# Fitting a minibinder to an FMN-binding protein, variant by variant

A phenylalanine sits on one of the target's helices, offering its aromatic ring as a surface for a binder to rest against. The target is a pyridoxamine 5'-phosphate oxidase-related FMN-binding protein from Methanosarcinaceae, and the starting design was a 90-residue minibinder. Every structure and binding outcome described here was computed, not measured.

Target sequence: MNYDPKKTHLISRIREVLESQSLAGLATSSSDIPYLSLVAFAVTDDLRYILFSTDTNTRKYSNISKNPSISFLIDSRKNADSDLSSAVAITATGHVEWINEQEMDRFKGIFLGKHPQLRDFVDSNTTVLLRADIDKYIVVSNFSKVSELAMSD

Starting binder: SNYTPREKANRKRARELSDQVVKLINEINALRLAGKPEGDPAIVAKRAEATELLGQLKEVVEATAREGSEELAKKIKDMLIMAAAKLLFN

The binder's first helix met target Asn57 and Arg59, while its third covered that phenylalanine, Phe121, and a hydrophobic patch around target Leu38. A script chose the replacements, always applying them to the best design so far, called the parent sequence.

## 1. Glutamate in place of Gly35

Binder Gly35 lay in a loop, with no lasting target contact. With glutamate there, the design was predicted to bind better. The new carboxylate formed a salt bridge with target Arg59, the likely source of the gain, and Glu35 was carried forward.

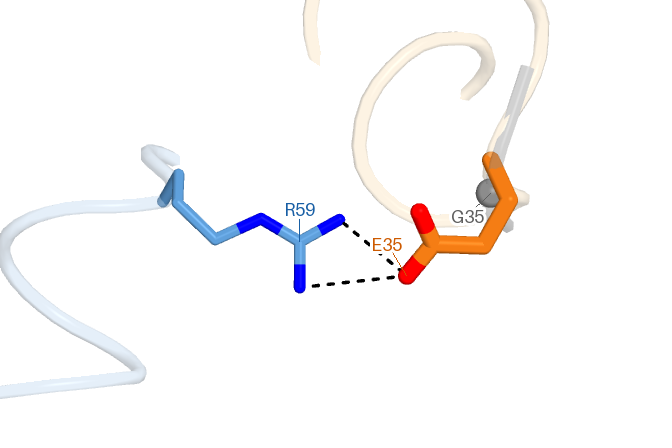
Glutamate replacing Gly35 near target Arg59, with old side chains gray, new ones orange and target residues blue. Only one of the repeated predictions is pictured each time, with dashes for its possible hydrogen bonds; some don't hold up in repeat predictions, and the text doesn't count them.

## 2. Aspartate, methionine and arginine in place of Arg32, Leu33 and Glu35

All three original residues touched target Arg59, and Leu33 also leaned on target Asn57. The variant was predicted to bind worse and was dropped. Asp32 made a salt bridge with Arg59 and Met33 shifted to target Ser62, while Arg35 brought positive charge near Arg59. That repulsion is a plausible cause, though it was not tested alone.

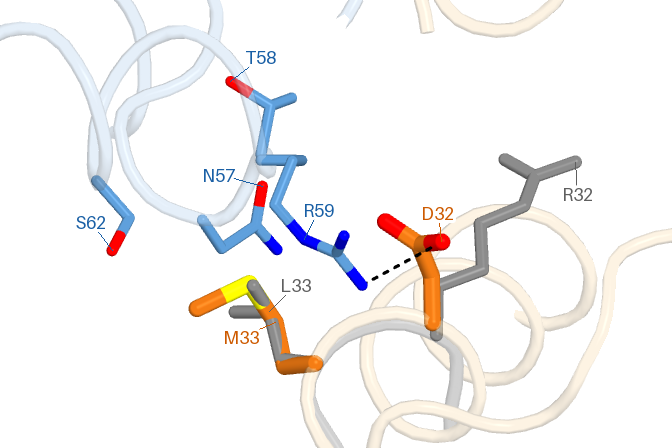
Methionine at 33 and aspartate at 32, with target Asn57, Thr58, Arg59 and Ser62.

## 3. Tyrosine in place of Leu88

Leu88, on the binder's third helix, rested against target Leu38. Predicted binding was worse with tyrosine, so leucine stayed. The ring reached target Leu23 as well, but binder Phe89 lost its backbone hydrogen bond to target Lys60, suggesting that the added bulk disturbed its neighbor.

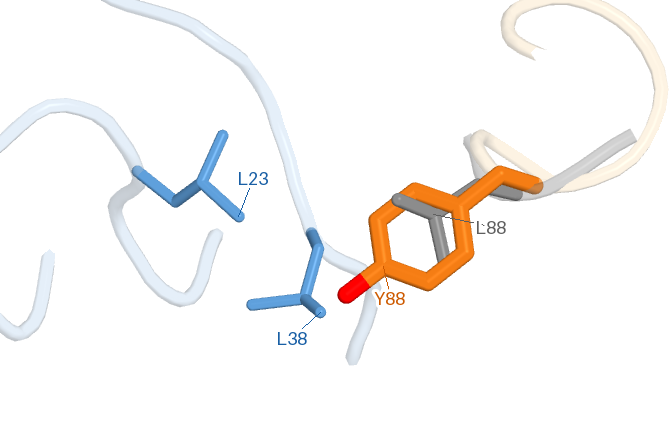
Tyrosine at 88 beside target Leu23 and Leu38.

## 4. Aspartate in place of Asn26

On the first helix, Asn26 hydrogen-bonded to target Asn57. The aspartate variant was predicted to bind worse and was set aside. The bond survived, so the contacts do not explain the result, although the added charge may have been unwelcome.

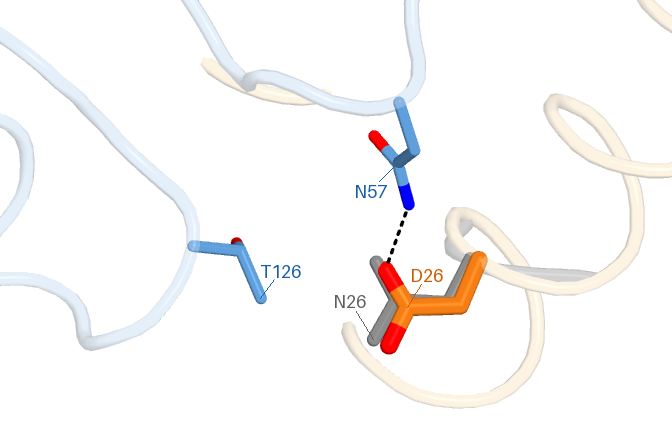
Aspartate at 26, with target Asn57 and Thr126.

## 5. Valine in place of Ile25

Ile25, also on the first helix, had no consistent contact with the target. Predicted binding was essentially unchanged, and the parent sequence stood. Valine made no regular contact either, which probably explains the indifference.

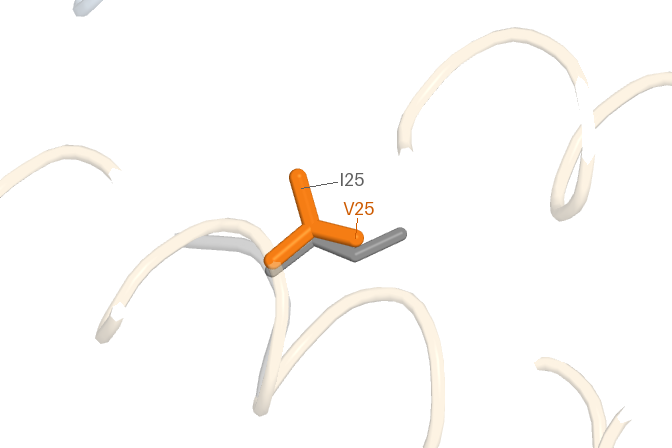
Valine at 25, with no target residue close enough to draw.

## 6. Tryptophan in place of Lys86

From the third helix, Lys86 formed a salt bridge with target Asp55, hydrogen-bonded to target Ser124 and Thr126, and lay against Phe121. The variant was predicted to bind far worse and was discarded. It could not be placed reliably on the target, so its contacts are unknown. A bulky, neutral ring presumably could not serve the lysine's polar partners.

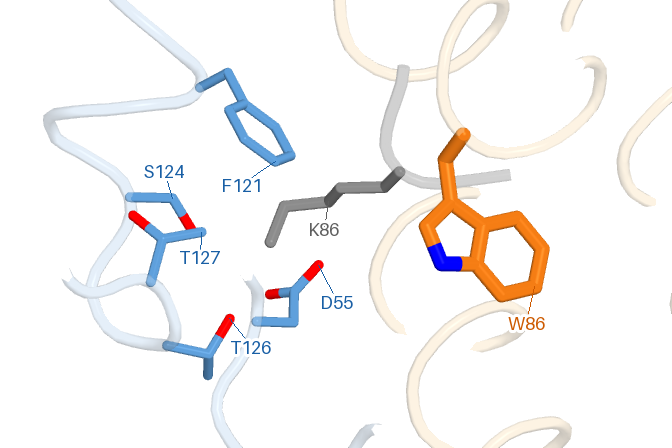
Tryptophan at 86, laid onto the earlier design's pose, with target Asp55, Phe121, Ser124, Thr126 and Thr127.

## 7. Isoleucine in place of Leu33

Leu33, on the first helix, lay against target Asn57 and Arg59. This variant was predicted to bind better and became the parent sequence. Isoleucine settled against target Thr58 and Arg59, binder Asn29 gained contact with Thr58, and binder Arg32 and Glu35 pressed against Arg59.

Isoleucine branches closer to the backbone, which may have allowed a snugger fit. The gain came despite losing Glu35's salt bridge and Asn29's hydrogen bond to Asn57.

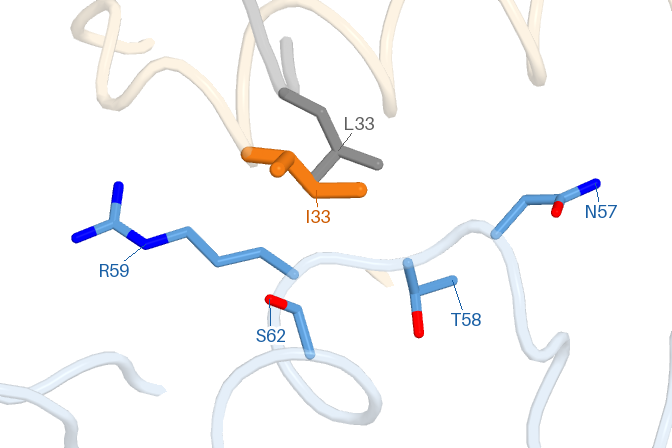
Isoleucine at 33, with target Asn57, Thr58, Arg59 and Ser62.

## 8. Aspartate, tyrosine and isoleucine in place of Asn26, Arg32 and Asn90

Asn26 now only grazed target Asn57, while Arg32 held target Arg59. The binder's last residue, Asn90, hydrogen-bonded to target Tyr35 and the backbone of Leu36 and Leu38, and touched Ser37. The combination was predicted to bind worse and was not kept.

Asp26 bonded to Asn57 and Tyr32 preserved the Arg59 contacts, but Ile90 made only backbone bonds, to target Tyr35 and Lys60. Losing the terminal amide may have hurt, though Asp26 had already been unfavorable alone.

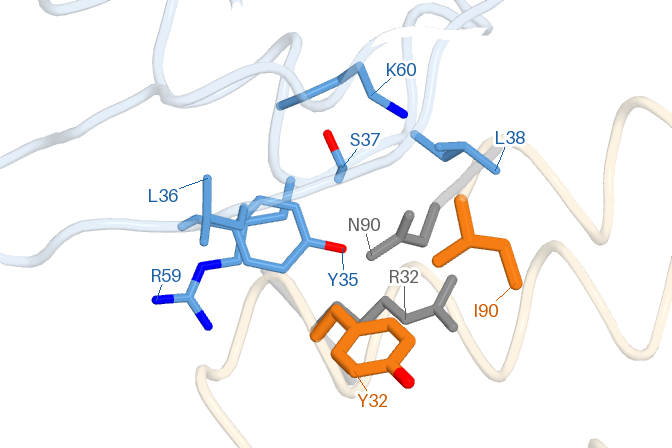
Isoleucine at 90 and tyrosine at 32, with target Tyr35 through Leu38, Arg59 and Lys60.

## 9. Leucine, valine and serine in place of Ile81, Leu88 and Asn90

On the third helix, Ile81 touched target Gln117 and Leu88 touched Leu38, while Asn90 held the target stretch from Tyr35 to Leu38. Predicted binding worsened, leaving the parent sequence in place. Leu81 lost regular contact, Val88 scarcely reached Leu38, and Ser90 made just a backbone bond to target Lys60. The thinner interface probably mattered, but no single replacement can be blamed.

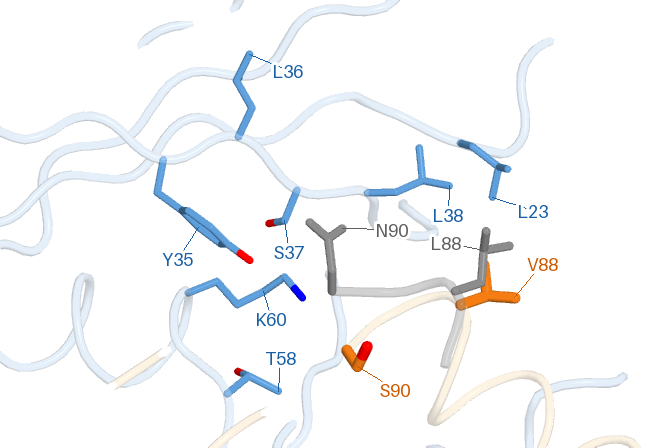
Serine at 90 and valine at 88, with target residues including Tyr35, Leu38 and Lys60.

## 10. Threonine in place of Met82

Met82, on the third helix, lay across target Asp120 and Phe121. The variant was predicted to bind about as well as the parent sequence, which was retained. Threonine touched only Phe121, and binder Lys86 lost its bond to target Ser124. A long side chain seemed unnecessary here.

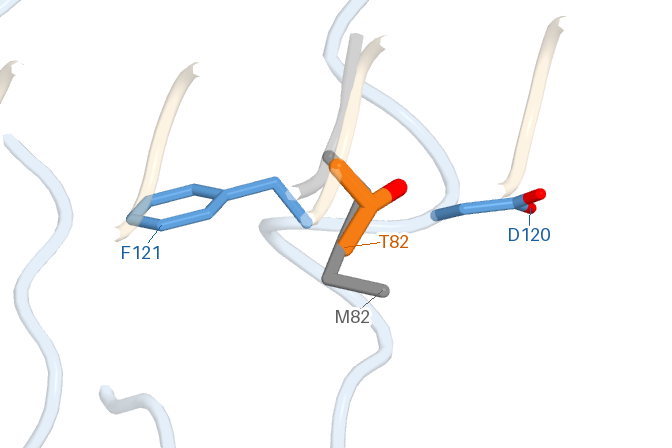
Threonine at 82 beside target Asp120 and Phe121.

## 11. Aspartate in place of Asn26, alongside Ile33

In the parent sequence carrying Ile33, Asn26 just brushed target Asn57. Aspartate was again predicted to bind worse and was rejected. It hydrogen-bonded to Asn57 but sat near the negative charge of target Asp55, and binder Asn90 lost hydrogen bonds to target Tyr35 and Leu36. Repulsion may have outweighed the new bond.

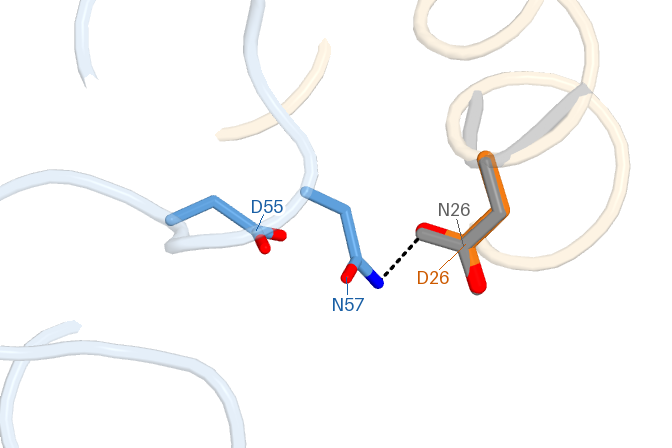
Aspartate at 26, with target Asp55 and Asn57.

## 12. Glutamine, asparagine and threonine in place of Arg32, Asp78 and Met82

Arg32 lay against target Arg59, Asp78 on the third helix sat near target Asp120, and Met82 touched Asp120 and Phe121. The variant was predicted to bind better, and all three replacements were carried forward.

Gln32 kept the Arg59 contacts and added a hydrogen bond to target Tyr35, Asn78 skimmed Asp120, and Thr82 touched both of methionine's partners. Binder Asn90 traded its bonds with target Tyr35 and Leu36 for a backbone bond to Lys60. Since Thr82 alone had changed little, the new Gln32 bond or relief of the like-charge pairings may explain the gain, but neither was isolated.

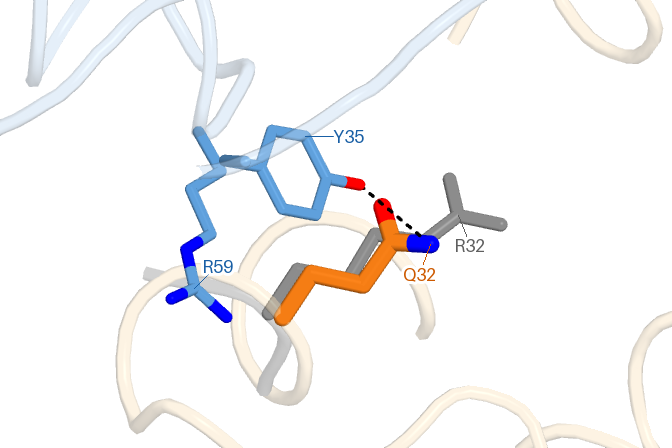
Glutamine at 32, with target Tyr35 and Arg59.

## 13. Serine in place of Ile33

Binder Ile33 nestled against target Thr58 and Arg59. With serine, predicted binding was far worse, so isoleucine remained. Serine had no stable contact, and binder Asn29 also came away from Thr58. The small polar side chain probably left unfilled the space that isoleucine had occupied.

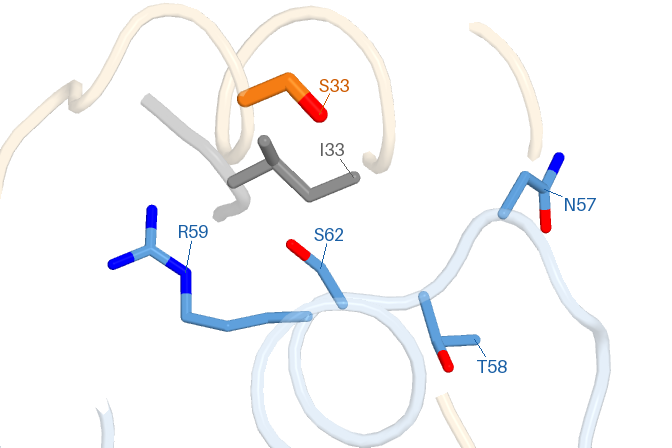
Serine at 33, with target Asn57, Thr58, Arg59 and Ser62.

## 14. Aspartates in place of Glu35 and Lys36, lysine in place of Glu70

In the binder's loop, Glu35 rested on target Arg59 and Lys36 grazed it, while Glu70 on the third helix had no regular target partner. This variant was predicted to bind worse and was dropped. Asp35 touched Arg59 and formed a salt bridge with it, while Asp36 and Lys70 made no lasting contact. These contacts leave the decline unexplained.

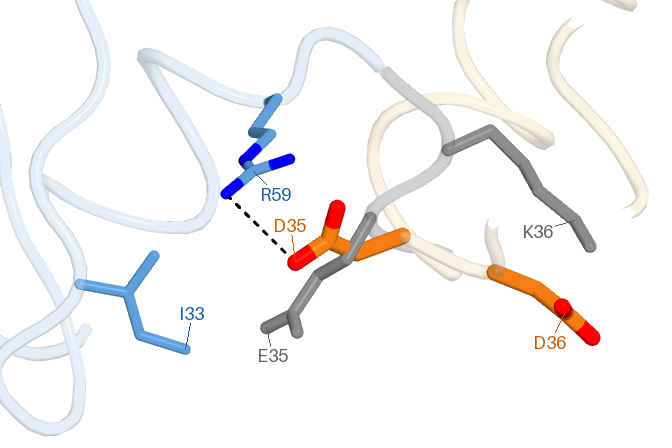
Aspartates at 35 and 36, with the target's own Ile33 and Arg59.

## 15. Glutamine in place of Asn26

In this parent sequence, Asn26 hydrogen-bonded to target Asn57. The longer amide was predicted to bind worse and was not adopted. Gln26 hardly met Asn57, although binder Asn29 gained a bond to that residue's backbone. Binder Lys86 lost its links to target Asp55 and Thr126, suggesting that the extra length unsettled the nearby polar network.

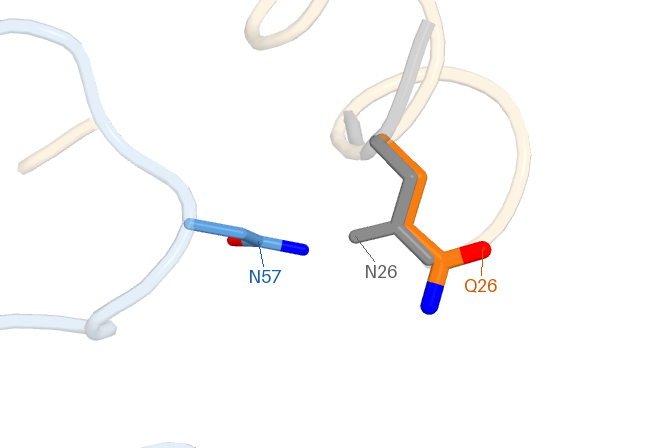
Glutamine at 26 beside target Asn57.

## What this target wants from a binder

The best design was variant 12, predicted to bind far better than the start, with a confidently modelled interface. It carried Gln32, Ile33, Glu35, Asn78 and Thr82.

Final binder: SNYTPREKANRKRARELSDQVVKLINEINALQIAEKPEGDPAIVAKRAEATELLGQLKEVVEATAREGSEELAKKIKNMLITAAAKLLFN

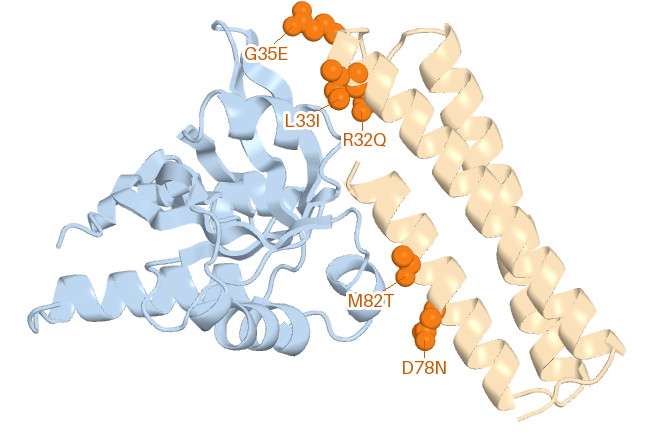
The final complex, with the target pale blue, the binder pale orange and side chains that differ from the start as orange spheres.

Facing target Asn57 through Arg59, the predictions favor a short, neutral asparagine at binder position 26, isoleucine at 33 and glutamate at 35. Neutral amides at 32 and 78 are favored as part of a combination, while 82 accepts methionine or threonine.

On the third helix, they favor lysine at 86 for target Asp55 and Thr126, and leucine at 88 for Leu38. Binder Phe89 spanned target Leu23, Leu38, Val39, Ala40 and Phe121, but was never varied. Binder Ile81 and Asn90 also contributed contacts, though they were tested only in combinations.

The predictions argue most strongly against tryptophan at 86 and serine at 33, and also against aspartate or glutamine at 26 and tyrosine at 88. Around target Arg59, they appear to reward close packing more reliably than an added salt bridge.